Antibody Fv design against a HicB family antitoxin

Target, a type II toxin-antitoxin system HicB family antitoxin: MPKHYQLTAIIEREGDAYVALCPELDVASQGDTIEQARENLKEALQLFLEEASSVEIQERLHDEVLITRLDIAV

Starting Fv (chains numbered sequentially, heavy residues prefixed H:, light residues L:, target residues unprefixed): VH: QVQLVESGPEMRKPGESLKISCKTSGYTSTRYIFAWVRQLPGKGLQWMGIIESWSGRTRYHPSVQGHVTMSTDSSLTTAYLQWSSLKASDTGIYYCARENLTGESGGTLDSWGQGTLVTVSS VL: DIQLTQSPDSLAVSLGERATINCKSSQSLLFKSVGKNGLAWYQHKSGQPPKLLFFWASTRASGVSDRFSGSGSGTDFTLTIDNLQAEDVALYYCQHSGFFSANFGQGTKLEIK

All structures and binding outcomes described here are computed, and none has been measured.

1. The variant has leucine in place of H:Glu52, valine in place of H:Gly103 and proline in place of L:Gly98. The glutamate lies near the similarly charged Asp26, H:Gly103 grazes Asn40, Glu43, Ala44 and Leu47, and L:Gly98 brushes Glu51. In predicted binding against the reference, here the starting design, the advantage goes to the reference. No reliable bound structure emerges, so contacts cannot show which replacement is responsible.

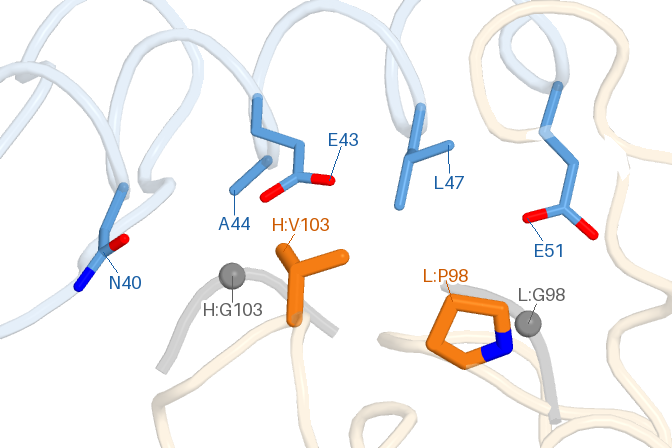
Valine in place of H:Gly103 and proline in place of L:Gly98, old residues gray and new ones orange, with target Asn40, Glu43, Ala44, Leu47 and Glu51 in blue. Dashes in these pictures mark polar contacts in a single prediction; only those that persist from model to model count as bonds in the text.

2. Glutamate goes in place of L:Lys32, a CDR-L1 residue whose backbone hydrogen-bonds to Glu50. Carrying it, the binder is expected to attach about as firmly as the reference, which stays. The bond survives, and H:Arg59 gains a salt bridge with Glu56. The charge reversal probably matters little because this position binds through its main chain.

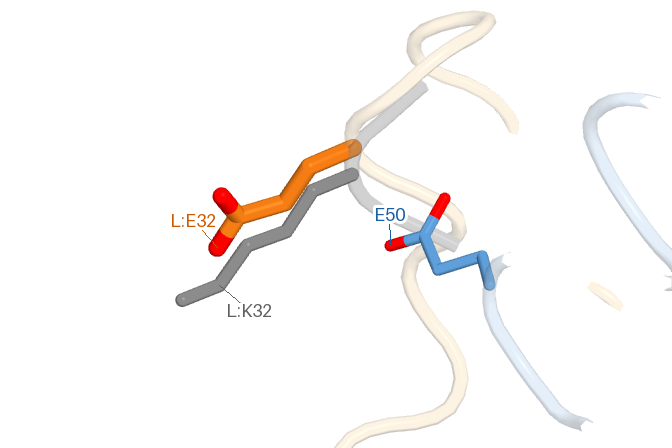
Glutamate in place of L:Lys32, with target Glu50.

3. Tyrosine goes in place of H:Arg31 in CDR-H1, where the arginine forms salt bridges with Glu12 and Glu14 and rests against Glu14 and Val19. In a word, the prediction is better, and this variant becomes the reference. The ring lies on Val19 and Ala28, and new hydrogen bonds join H:Ser29 to Gln30, H:Thr30 to Glu14 and H:Trp54 to the Asp26 backbone. Asp26 is no longer close to H:Glu52 and loses its salt bridge with H:Arg57. Covering the small hydrophobic residues of these strands seems worth more than pairing with their acids.

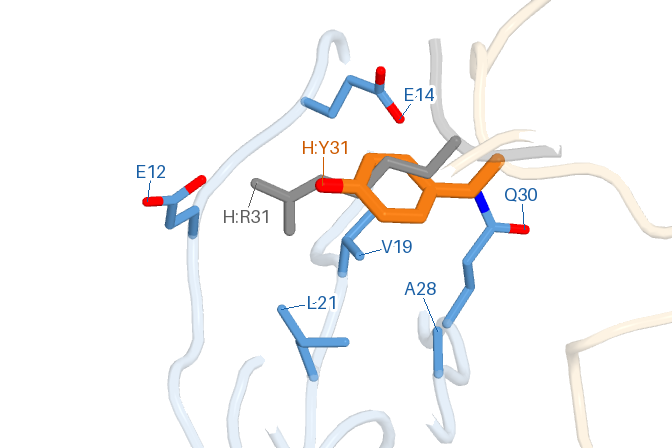
Tyrosine in place of H:Arg31, with target Glu12, Glu14, Val19, Leu21, Ala28 and Gln30.

4. Arginine goes in place of H:Glu99, a CDR-H3 residue with no lasting target contact. Against the reference, predicted binding is roughly a tie, and the replacement is not kept. The arginine does not engage the target either, which probably explains the tie. Elsewhere, H:Trp54 meets Asp26 and L:Val34 meets Glu43, while H:Ser29 releases Gln30.

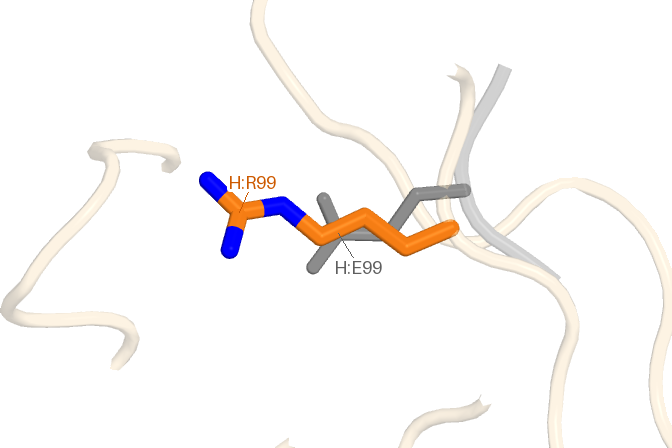
Arginine in place of H:Glu99, with no target residue near enough to draw.

5. This variant has isoleucine in place of H:Gly106, glutamate in place of L:Lys32 and threonine in place of L:Ser101. The glycine has no settled contact, while the lysine and serine backbones bond to Glu50 and Glu51 respectively. With these replacements, the binder is predicted to hold about as firmly, so the reference stands. The isoleucine reaches Leu47 and the Glu50 bond persists, but the threonine drops the Glu51 bond. Gains and losses may cancel.

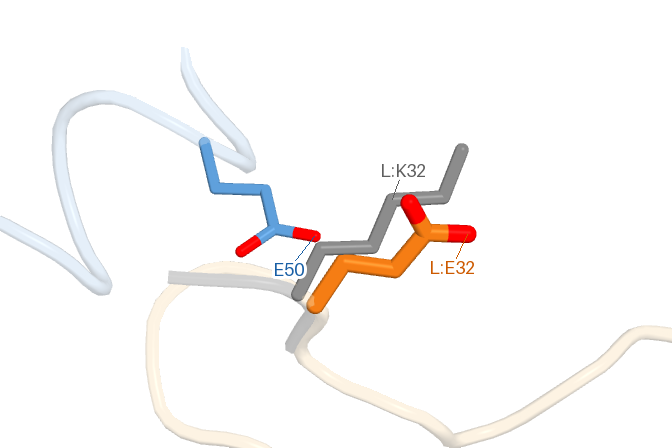
Glutamate in place of L:Lys32, beside target Glu50.

6. Leucine goes in place of H:Arg57, phenylalanine in place of H:Thr102 and leucine in place of L:Phe99. The arginine bonds to the Leu25 and Asp26 backbones near Arg60, the threonine backbone bonds to Asn40, and L:Phe99 covers Leu47 and Phe48. The computed verdict is neutral, and nothing is carried forward. H:Leu57 only grazes Arg60, and L:Leu99 keeps Phe48 but leaves Leu47. H:Phe102 gives up Asn40 and takes over Leu47, perhaps compensating.

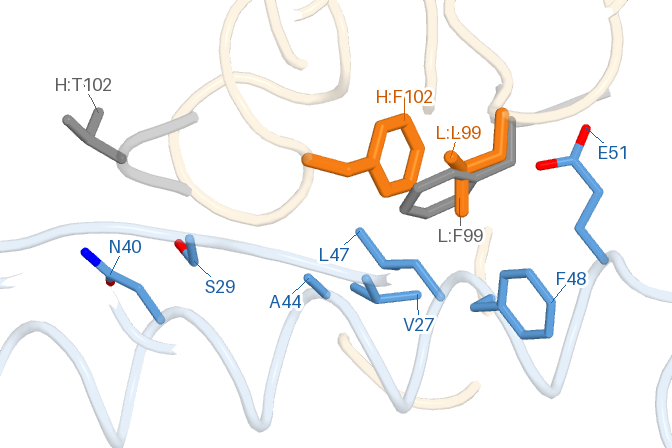
Leucine in place of L:Phe99 and phenylalanine in place of H:Thr102, with target residues including Asn40, Leu47 and Phe48.

7. The variant has arginine in place of H:Ser29, glycine in place of H:Arg57 and asparagine in place of L:Lys36. The serine hydrogen-bonds to Glu14 and Gln30, H:Arg57 holds Leu25 and Asp26, and the lysine pairs with Glu43. In modelled binding, the advantage lies with the reference. None of the new residues keeps a stable contact, and the binder shifts on the target. The lost polar contacts are a likely cause, though their separate shares are unknown.

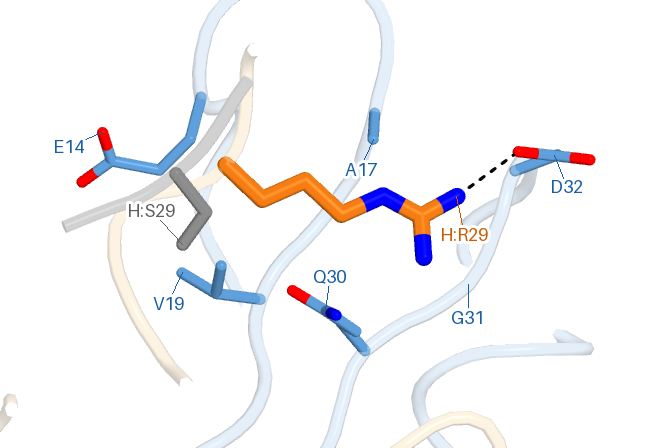
Arginine in place of H:Ser29, with target residues including Glu14, Val19 and Gln30.

8. Glutamate in place of L:Lys32, whose backbone bonds to Glu50, is now tried alone on the reference containing H:Tyr31. The binder is expected to attach with much the same firmness, and the reference is unchanged. The bond remains, although L:Ser33 slips off Gln46. Again the main chain appears to be what counts.

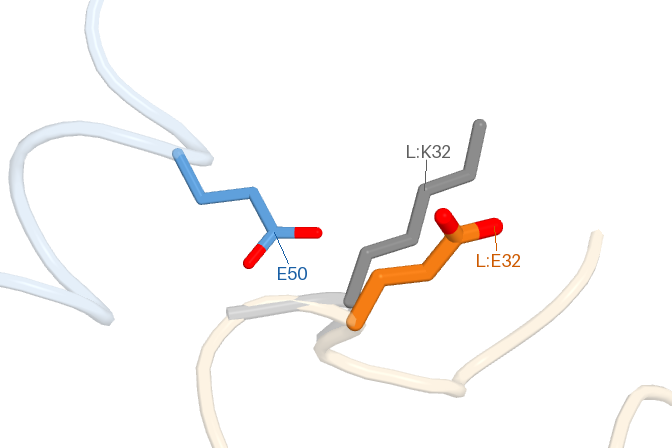
Glutamate in place of L:Lys32, shown with target Glu50.

9. This variant combines arginine in place of H:Glu99, glutamate in place of L:Lys32 and tyrosine in place of L:Phe99. H:Glu99 has no lasting contact and the lysine backbone bonds to Glu50, while the CDR-L3 phenylalanine covers Leu47 and Phe48 and bonds to Glu51 through its backbone. Summed up in a word, the prediction is better, and all three enter the reference. The tyrosine keeps the old contacts and adds Val27. H:Trp54 also reaches Val27 and H:Arg57 meets Phe48, while H:Thr30 releases Glu14. The other two replacements are neutral alone, which suggests the tyrosine's longer reach helps, but no variant isolates it.

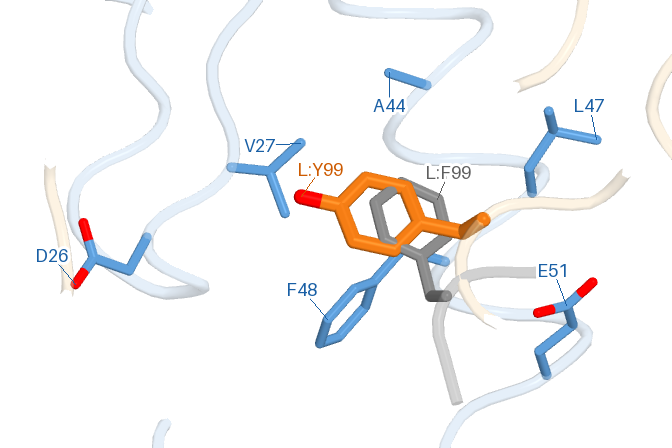
Tyrosine in place of L:Phe99, with target Asp26, Val27, Ala44, Leu47, Phe48 and Glu51.

10. Histidine goes in place of H:Arg57 in CDR-H2. The arginine bonds to the Leu25 and Asp26 backbones, leans on Asp26 and Phe48, and sits near Arg60. In predicted binding, the advantage goes to the variant, which becomes the reference. The histidine hydrogen-bonds to Asp26 and lies against Asp26 and Arg60, while H:Glu52 gains a salt bridge with Arg60. A mostly uncharged ring probably relieves repulsion between the arginines while keeping a polar hold on Asp26.

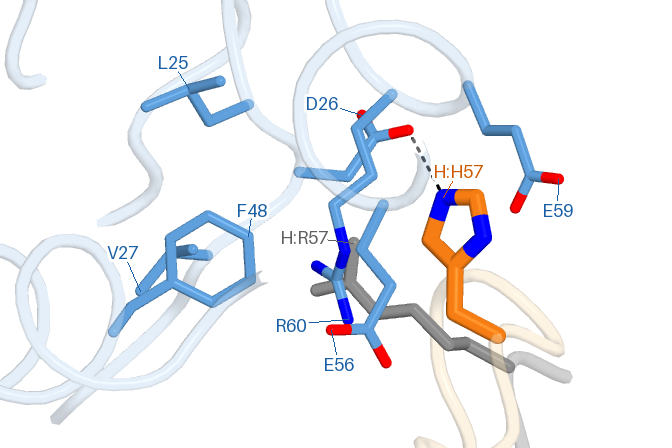
Histidine in place of H:Arg57, with target residues including Leu25, Asp26, Phe48 and Arg60.

11. The variant has asparagine in place of H:Tyr32, threonine in place of L:Ser101 and glycine in place of L:Ala102. None of the old residues consistently touches the target. Carrying these replacements, the binder is predicted to attach more firmly, and it becomes the reference. Only the threonine reaches the target, brushing Glu51. H:Ser29 regains Gln30, and L:Lys36 loses its salt bridge with Glu43. These contacts do not explain the gain, which might come from loop shape.

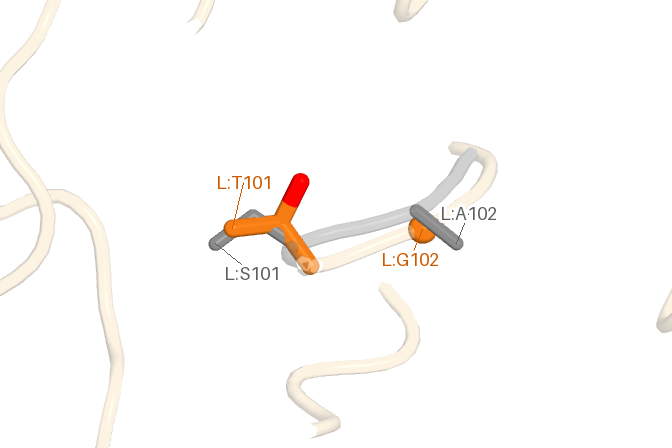
Threonine in place of L:Ser101 and glycine in place of L:Ala102, with no target residue near enough to draw.

12. Tryptophan goes in place of H:Glu52, the CDR-H2 salt-bridge partner of Arg60. In brief, the prediction is far worse, and the glutamate stays. The tryptophan finds no stable contact, H:Arg59 loses its bond to the Glu51 backbone, and L:Tyr99 leaves Ala44. The missing charge pair is the likely cause, perhaps compounded by the ring's bulk.

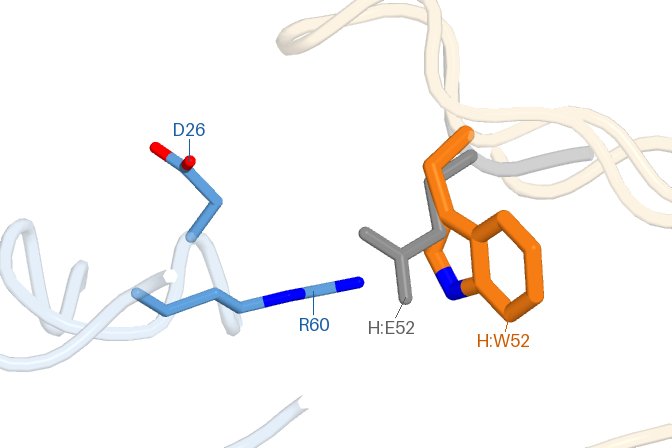
Tryptophan in place of H:Glu52, with target Asp26 and Arg60.

13. Glutamine goes in place of H:Arg59, glutamate in place of H:Thr102 and histidine in place of L:Val34. The arginine pairs with Glu56 and bonds to the Glu51 backbone, the threonine backbone bonds to Asn40, and the valine touches Gln46. Computed binding gives the advantage to the reference. The histidine spreads over Glu43, Gln46 and Leu47, but the glutamine hardly reaches Glu56, and the glutamate sits on Gln30 near Asp32. Removing a positive charge and adding a negative one beside target acids may both hurt, though neither is tested alone.

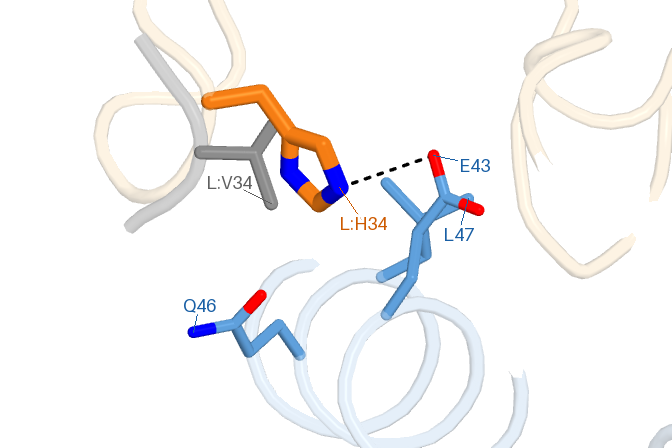
Histidine in place of L:Val34, with target Glu43, Gln46 and Leu47.

14. Glycine goes in place of L:Phe100, the CDR-L3 ring lying against Phe48, Glu51, Ala52 and Glu56. With it, the binder is expected to attach far less firmly, so the reference stands. The glycine offers only a backbone hydrogen bond to Glu51. That bond and a new salt bridge from H:Arg59 to Glu51 apparently cannot make up for the surface the ring buries.

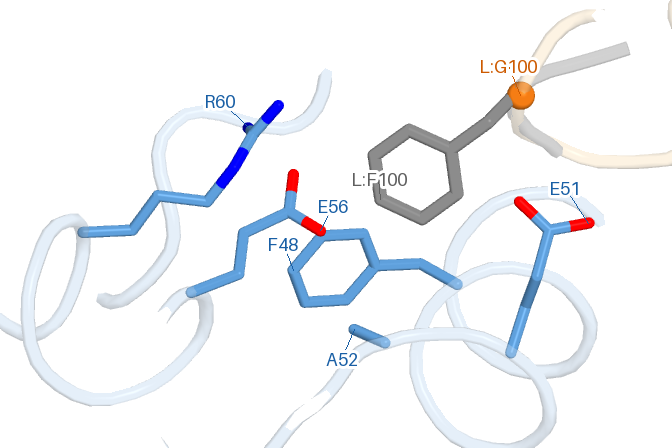
Glycine in place of L:Phe100, with target Phe48, Glu51, Ala52, Glu56 and Arg60.

15. Asparagine goes in place of L:Tyr99, which spans Val27, Ala44, Leu47 and Phe48 and bonds to Glu51 through its backbone. Put shortly, the prediction is much worse, and the tyrosine stays. The asparagine retains only Phe48 and the backbone bond. A short polar side chain probably leaves too much of this hydrophobic patch uncovered.

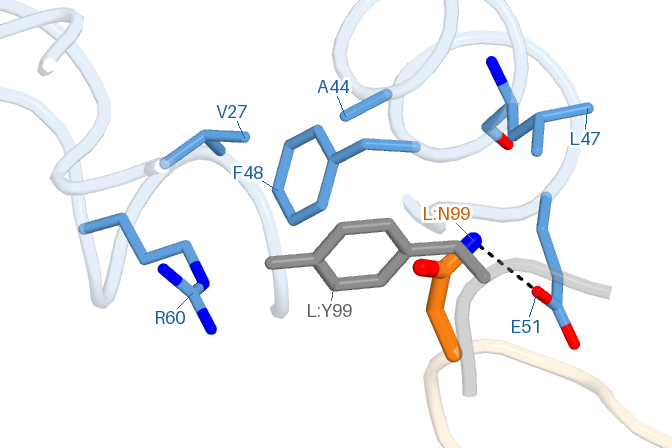
Asparagine in place of L:Tyr99, with target residues including Val27, Ala44, Leu47 and Phe48.

The best design overall is variant 11, predicted to be far better than the start, with a confidently modelled interface: VH: QVQLVESGPEMRKPGESLKISCKTSGYTSTYNIFAWVRQLPGKGLQWMGIIESWSGHTRYHPSVQGHVTMSTDSSLTTAYLQWSSLKASDTGIYYCARRNLTGESGGTLDSWGQGTLVTVSS VL: DIQLTQSPDSLAVSLGERATINCKSSQSLLFESVGKNGLAWYQHKSGQPPKLLFFWASTRASGVSDRFSGSGSGTDFTLTIDNLQAEDVALYYCQHSGYFTGNFGQGTKLEIK

It carries H:Tyr31, H:Asn32, H:His57, H:Arg99, L:Glu32, L:Tyr99, L:Thr101 and L:Gly102.

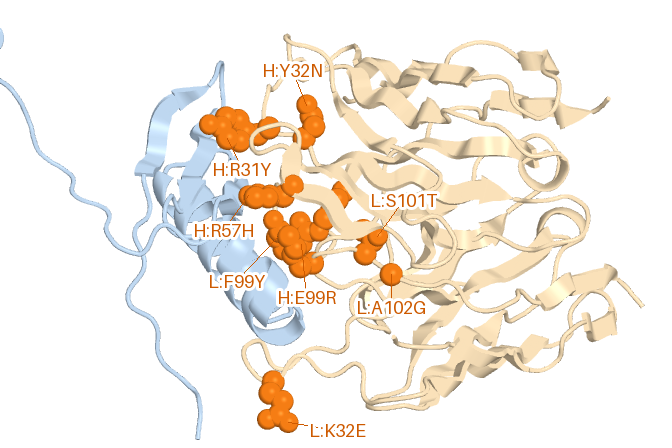
The final complex, with the target pale blue, the binder pale orange and side chains that differ from the start as orange spheres.

The predictions favor aromatic cover on the target's hydrophobic patches: L:Tyr99 and L:Phe100 around the helix bearing Leu47 and Phe48, and H:Tyr31 on the strand residues Val19 and Ala28. Near Asp26 and Arg60, they favor histidine over arginine at H:57, together with the acidic H:Glu52. H:Ser29 and H:Arg59 look worth keeping for their polar contacts, although that evidence comes from combined replacements. Either charge is tolerated at L:32 and H:99. The predictions argue most strongly against glycine at L:100, a short polar residue at L:99 and a bulky ring at H:52, and more tentatively against an acid at H:102, near Asp32.